# A minibinder against L-carnitine dehydrogenase

The target is L-carnitine dehydrogenase from Alphaproteobacteria.

Target sequence: MSGPHRSSLLTVKPEWIDHNGHLNMAYYNVLFDNAADEFFAEFGIGLEYIQRTGFSTFSAEFHVCYLREIHEGNQVYVTSQLLDLDEKRFHFFQELHHADGWLSATGEGLGLHVDLAGPKVVPMPPETYDKIAAIYEDHRNLPRPARAGRRIGIKRK

Starting binder: SKEAEERVKQMAKEFVEKRGYKVKKVLPMEKSEKVKNKNGEEVKLYAFKVPLIAEKDGRSYFFLFKFLKEGDKDPLLINVGLAQLS

A model of the two together, with the target as the first chain:
Amino acid sequence: MSGPHRSSLLTVKPEWIDHNGHLNMAYYNVLFDNAADEFFAEFGIGLEYIQRTGFSTFSAEFHVCYLREIHEGNQVYVTSQLLDLDEKRFHFFQELHHADGWLSATGEGLGLHVDLAGPKVVPMPPETYDKIAAIYEDHRNLPRPARAGRRIGIKRK
Amino acid sequence: SKEAEERVKQMAKEFVEKRGYKVKKVLPMEKSEKVKNKNGEEVKLYAFKVPLIAEKDGRSYFFLFKFLKEGDKDPLLINVGLAQLS
């Protein structure tokens, strides 16, 4: 039974910690990006792909919700789940977990497949698209994350 | 390698400045070395992840730049990520 992609376990680096002993907000994005690198490798988008094709991915949008602080020396992992897909775009949801399993933060993003020579948004080659589409077929059967699609704002009745 | 670090930092700054952002801070970058086997020869590749905070129209943004450097060649920008901070 497959679930969201799960990154390798990471130890938070001392240089990512602010003077209060908490993970700096900006470095949550680095953790999410490191996990995205591992996830994209599953369908062949990595260093070899970039060098061979001149194609890569750019993040068009990424929203982070900070729920519970991570401290120096903590170990973490990130889950990544595709929510939607077309030939040139990926909508994905990520969860940052402390190694003990509790949820620290969420990230929801829109990725674009890009020709670096432009740069401009281009469709994925068919072989690449087929690989990520297979993963999307697995992920579309998973429960939609409760925090997906949340808007920033004061919620009123 | 220090020269390469300064080069990717400058490339990241120029990227956002050309697009109307004002650089607030370049955060410590993450570096890694990779070895690629090509035609029976090993080629060293250096990957740089350059975090950068910038502002535009009163809002703060986080950029993450990824560069790939092969030997003496100029670094290649291979990825840009963007998240709005405020």
């Amino acid at each position: 039974m497959s679930g969201p992609h799960r990154s390798s376990l990471l130890t938070v680096k001392p240089e990512w910690i602010d003077h209060n002993g908490h993970l700096n907000m900006a470095y949550y994005n680095v953790l999410f990006d490191n996990a995205a690198d591992e996830f994209f490798a599953e369908f062949g988008i990595g260093l070899e792909y970039i060098q061979r094709t001149g194609f890569s991915t750019f993040s068009a949008e990424f929203h982070v919700c900070y729920l519970r602080e991570i401290h120096e020396g903590n170990q973490v992992y990130v889950t990544s789940q595709l929510l939607d897909l077309d030939e040139k775009r990926f909508h994905f949801f990520q969860e940052l977990h402390h190694a003990d399993g509790w949820l620290s933060a969420t990230g929801e993003g829109l990725g674009l497949h890009v020709d670096l020579a432009g740069p401009k948004v281009v469709p994925m080659p068919p072989e690449t698209y087929d690989k990520i589409a297979a993963i999307y077929e697995d992920h579309r059967n998973l429960p939609r994350p409760a925090r997906a699609g949340r808007r920033i704002g004061i919620k009123r009745k | 390698s220090k020269e390469a670090e300064e080069r990717v930092k400058q490339m990241a700054k120029e990227f956002v400045e050309k697009r109307g952002y004002k650089v607030k801070k370049v955060l410590p970058m993450e570096k890694s070395e990779k070895v690629k086997n090509k035609n029976g020869e090993e080629v060293k590749l250096y990957a740089f992840k350059v975090p950068l905070i910038a502002e535009k129209d009163g809002r703060s943004y986080f950029f993450l730049f990824k560069f790939l450097k092969e030997g003496d060649k100029d670094p290649l920008l291979i990825n840009v990520g963007l998240a709005q901070l405020s």

Every structure and effect on binding here is computed from a predicted interface, not measured.

## The sheet facing target Asp33 and Asp37

The first step combines K49E and F62Y. Binder Lys49 forms salt bridges with target Asp33 and Asp37 and hydrogen-bonds to Asn34, while binder Phe62 rests on target Ala26 and Asn29. Under these swaps, interaction is predicted to be disfavoured, and no reliable pose emerges. A glutamate facing aspartates is the likely problem, though the tyrosine may contribute.

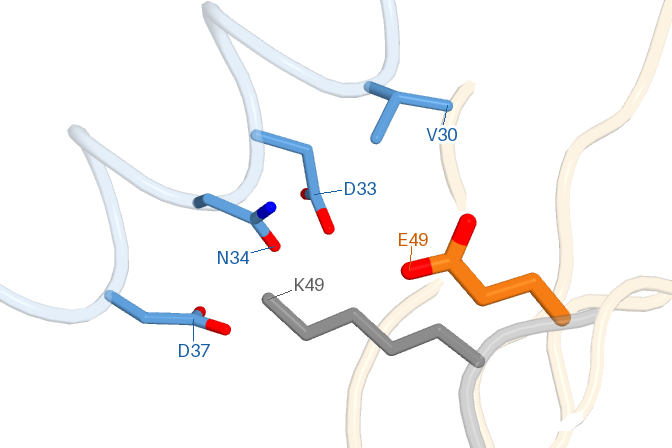
K49E beside target Val30, Asp33, Asn34 and Asp37, with the old side chain gray, the new one orange and target residues blue. Here and below, any dashes link polar atoms that lie close in one sampled model; some don't hold up in repeat predictions, and the text doesn't count them.

Next come M29E, K44E and A83M. Binder Met29 and Lys44 have no lasting contacts, and Ala83 grazes target Asn29 and Phe62. Carrying these swaps, the design is probably a stronger binder, and it becomes the parent. Met83 also brushes target Val64 and Tyr66, while both glutamates stay free. Binder Pro51 settles on target Tyr27, and binder Lys34 leaves target Leu47. Added nonpolar contact may help, but no swap can be credited alone.

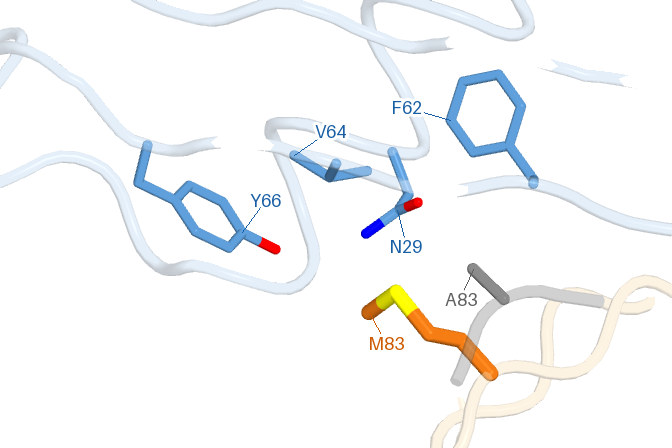
A83M with target Asn29, Phe62, Val64 and Tyr66.

K49D and L64F alter the binder's lysine at the target aspartates and its leucine against target Val30 and Asp33. The prediction is severely impaired binding, with no dependable placement. Charge repulsion is again plausible, and the phenyl ring may crowd its neighbours.

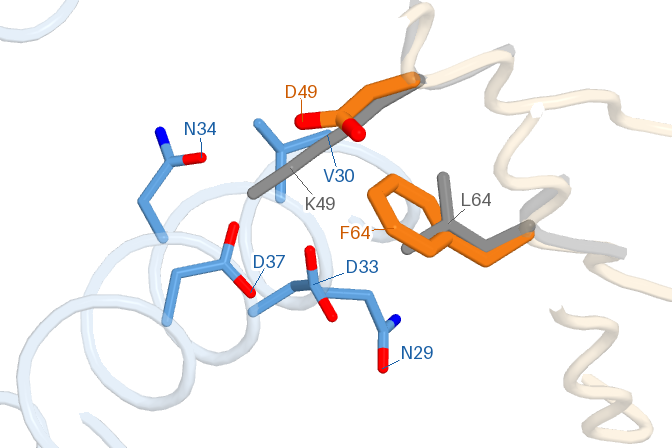
K49D and L64F near target Val30, Asp33, Asn34 and Asp37.

K66H and L77I follow. Binder Lys66 also pairs with target Asp33 and Asp37, while binder Leu77 just reaches target Leu116. Predicted recognition is poorer than in the parent, and the pose is uncertain. Histidine, shorter and mostly neutral, probably cannot sustain those salt bridges.

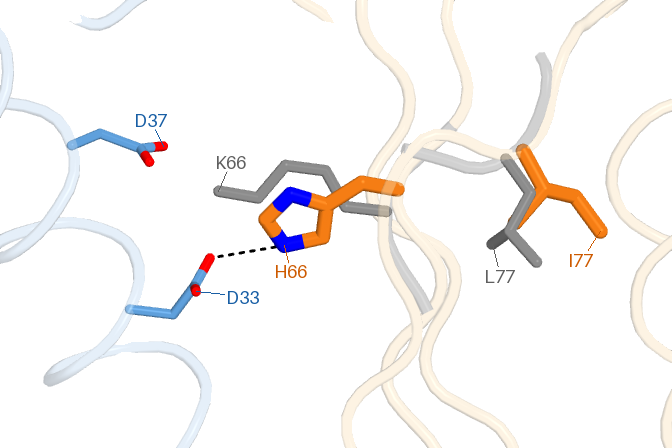
K66H and L77I with target Asp33 and Asp37.

## Around target Leu47 and Leu116

This step pairs L68M with I78T. Binder Leu68 lies against target Leu47 and Gln51. Binder Ile78 contacts target Ile50 and Leu116, and its backbone hydrogen-bonds to Ser56. With these swaps, predicted affinity roughly holds, and the parent stays. Met68 adds target Ile50, while Thr78 loses Leu116 but keeps its other contacts, and binder Pro51 leaves target Tyr27. The gains and losses may cancel.

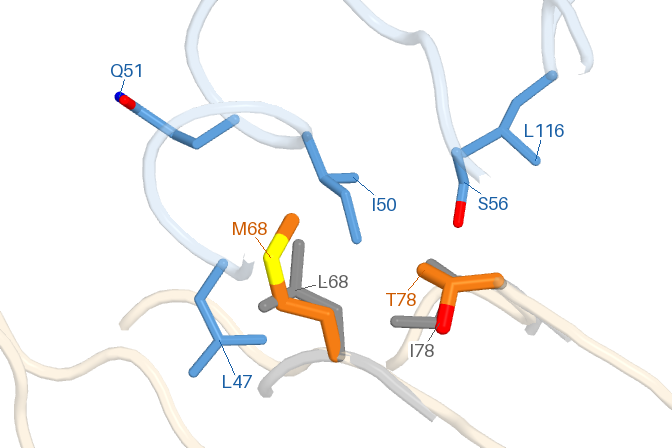
I78T and L68M among target Leu47, Ile50, Gln51, Ser56 and Leu116.

F15Y changes a binder helix residue with no persistent contact, and L76A trims a leucine that skims target Leu116. Interaction is predicted to be favoured, so both carry forward. Neither new side chain engages the target, but the pose shifts. Binder Lys25 and Leu27 reach target Glu15, and binder Glu33 meets target Leu47. Binder Glu30 releases target Lys13 and Trp16, and binder Pro28 loses its backbone hydrogen bond to target Tyr27. The benefit presumably comes from this reseating.

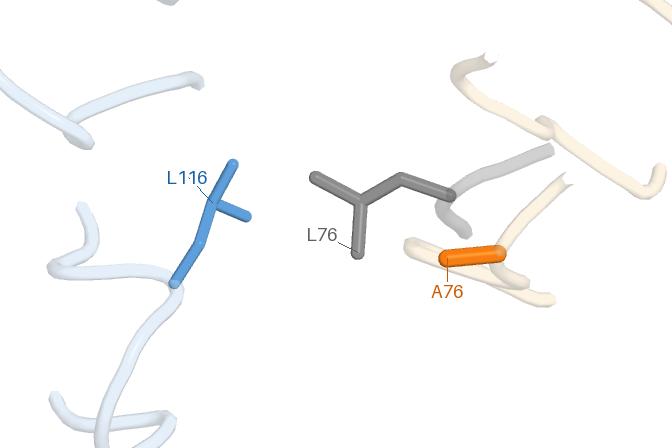
L76A beside target Leu116.

Then come E29D and L68H. Binder Glu29 now forms a salt bridge with target Lys13, and binder Leu68 lightly touches target Leu47 and Ile50. This variant is probably a much weaker binder, and it has no trustworthy pose. Aspartate may be too short for the bridge, or polar histidine may suit the greasy patch less than leucine or methionine does.

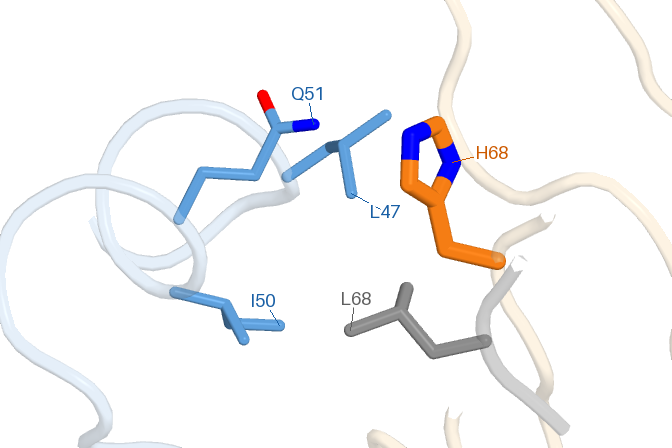
L68H near target Leu47, Ile50 and Gln51.

## The outer surface and the sheet's contact face

K2D and N39K change binder residues in the first helix and a loop, neither in steady contact with the target. Binding is computed to improve, making this the parent. The new residues also stay clear of the target, so contacts do not explain the gain.

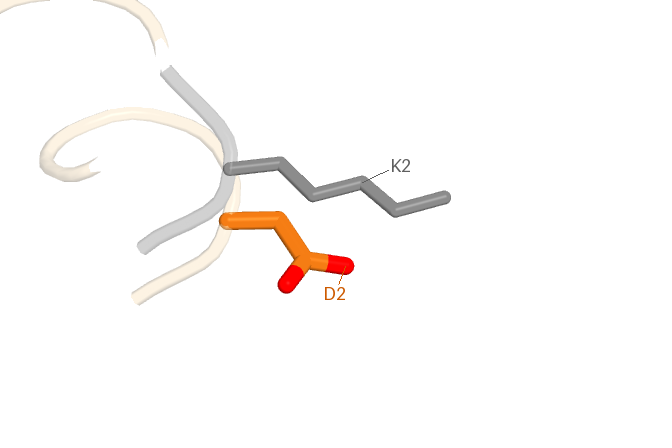
K2D, with no target residue close enough to draw.

A4E alters a binder helix position away from the interface, while I78V shortens a side chain that grazes target Phe58 and Leu116. Modelled recognition is poorer than in the parent. Glu4 makes no contact and Val78 keeps the same light ones, leaving the cause unclear.

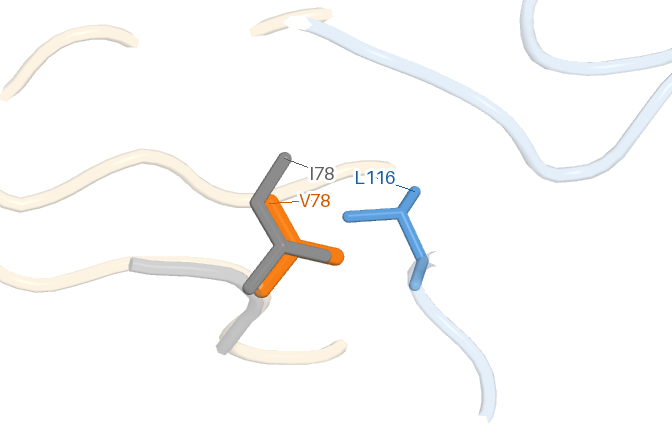
I78V beside target Leu116.

L45F and K49L come next. Binder Leu45 leans on target Leu47, and binder Lys49 still bonds to target Asp33, Asn34 and Asp37. With these swaps in, predicted affinity falls sharply and no convincing pose remains. Leucine brings no repulsion, which suggests that losing the lysine's charge and hydrogen bonds is costly in itself. Still, every swap at position 49 has had a companion, here a bulky ring.

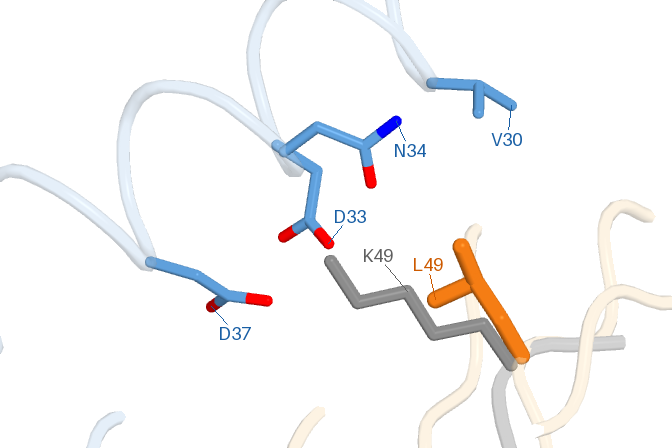
K49L facing target Val30, Asp33, Asn34 and Asp37.

A4E returns, now with K73E in a binder loop. Neither original residue holds a target contact. Interaction is predicted to be strongly disfavoured, with no secure placement. Contacts offer no explanation, though added negative charge might sit badly with an acidic site. Both A4E variants lose ground, but neither isolates that swap.

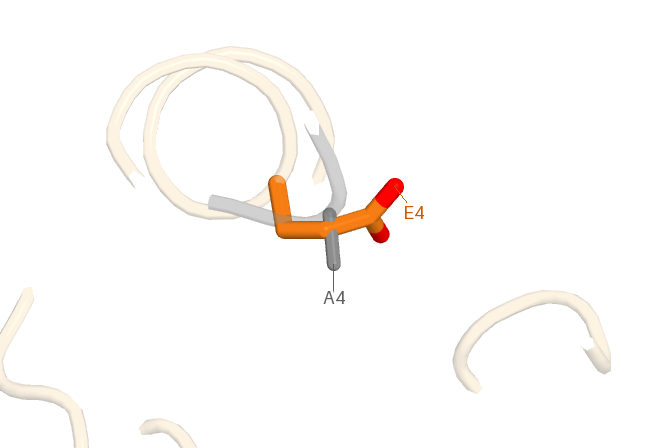
A4E, with no target residue near enough to show.

## The flanks at target Glu15 and Gln51

This step makes E29Q, I53V and F62L. Binder Glu29 pairs with target Lys13 and hydrogen-bonds to Asn34, binder Ile53 sits on target Tyr27, and binder Phe62 covers target Ala26. The result is probably a far weaker binder than the parent. Gln29 keeps the hydrogen bond without the salt bridge, Val53 only brushes target Ala26, and Leu62 meets target Ala26 and Asn29. The binder also loses its hold on target Glu15, and its Leu85 leaves target Ala26. Lost charge pairing and thinner packing probably add up.

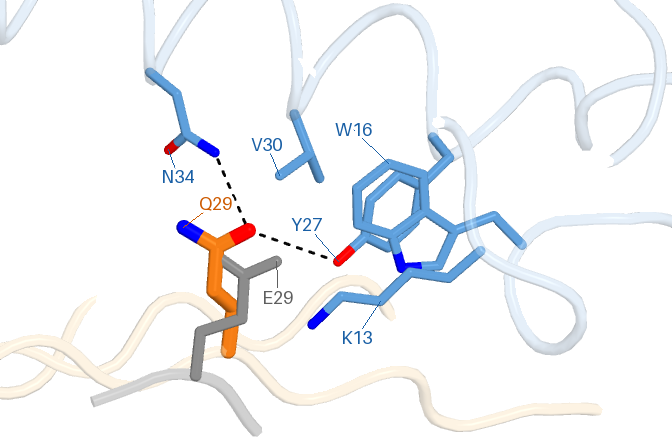
E29Q among target Lys13, Trp16, Tyr27, Val30 and Asn34.

V35T and K38E act on the opposite flank. Binder Val35 nestles against target Glu48 and Gln51, and binder Lys38 hydrogen-bonds to the backbone of target Arg52. Computed binding is badly impaired. Thr35 only skims Glu48, and Glu38 lies against Arg52 without the hydrogen bond. The binder shifts, gaining contacts with target Asp37, Ile50 and Gln51 but losing Glu15 and the bond from its Glu29 to target Asn34. Loosening one flank seems to disturb the other.

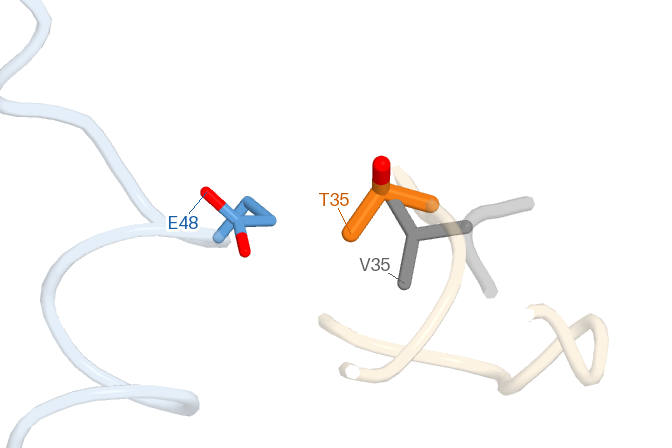
V35T beside target Glu48, with the old binder laid onto the new pose.

A47F and E70N change the binder's alanine against target Leu47 and its glutamate hydrogen-bonded to target Gln51. Predicted recognition is far poorer than in the parent. Phe47 still touches Leu47, but Asn70 loses Gln51 and the pose moves. New contacts form with target Lys13, Asp37 and Leu47, while binder Lys25, Glu29 and Val35 lose their links to target Glu15, Asn34 and Gln51, respectively. The ring may wedge the surfaces apart, or asparagine may be too short.

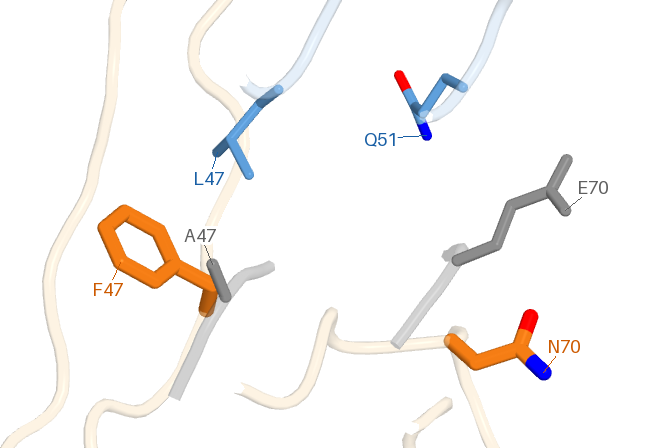
A47F and E70N with target Leu47 and Gln51.

L27V and L45M alter binder leucines, the first against target Glu15 and Tyr27, the second against target Leu47. With these swaps, predicted affinity rises, and both are kept. Val27 retains only Glu15, Met45 spans Leu47 and Gln51, and binder Glu29 now also packs against target Lys13. Flexible methionine may fit where phenylalanine would not, though the valine could matter as much.

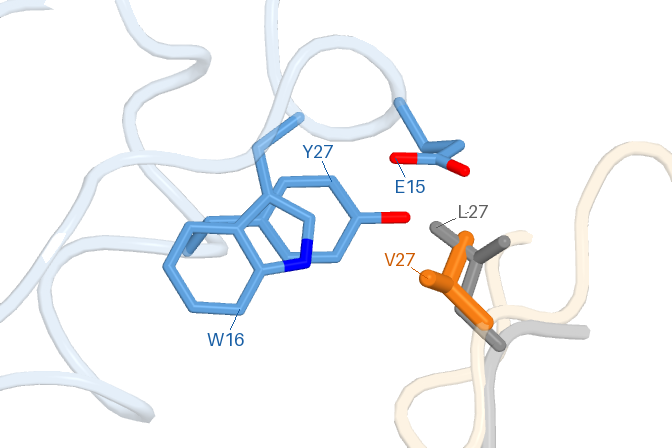
L27V near target Glu15, Trp16 and Tyr27.

## What this target wants

That last variant is the best overall, with a confidently modelled interface and predicted binding far better than the start's. It carries K2D, F15Y, L27V, M29E, N39K, K44E, L45M, L76A and A83M.

Final binder: SDEAEERVKQMAKEYVEKRGYKVKKVVPEEKSEKVKNKKGEEVEMYAFKVPLIAEKDGRSYFFLFKFLKEGDKDPALINVGLMQLS

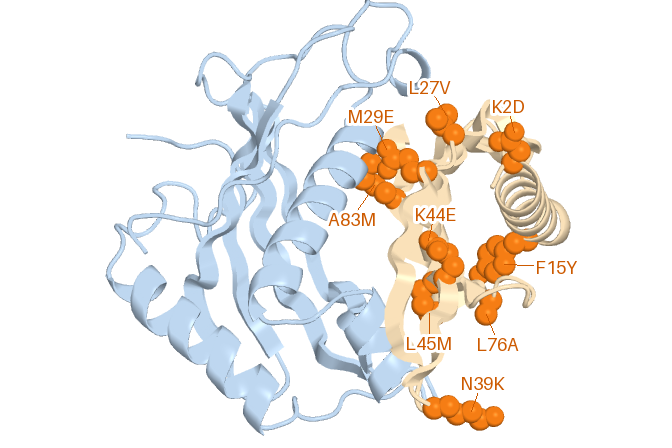
The final complex, target pale blue and binder pale orange, with side chains that differ from the start as orange spheres.

The predictions favour binder lysines at 49, 66 and 31, facing target Asp33 and Asp37. On one flank they favour binder Glu29, which reaches target Lys13 and Asn34, with binder Lys25 and Val27 on target Glu15. On the other, target Leu47 and Gln51 suit modest nonpolar side chains (binder Val35, Met45 and Ala47) and a hydrogen bond from binder Glu70. Binder Pro51, Ile53, Phe62, Met83 and Leu85 provide nonpolar cover for target Ala26, Tyr27 and Val30.

Since the swaps always came in groups, the cautions are inferences. The predictions argue most consistently against replacing binder Lys49. They also discourage removing the charge at 66, shortening or neutralising Glu29, weakening the contacts with target Gln51, and putting bulky rings at binder positions 45, 47 or 64.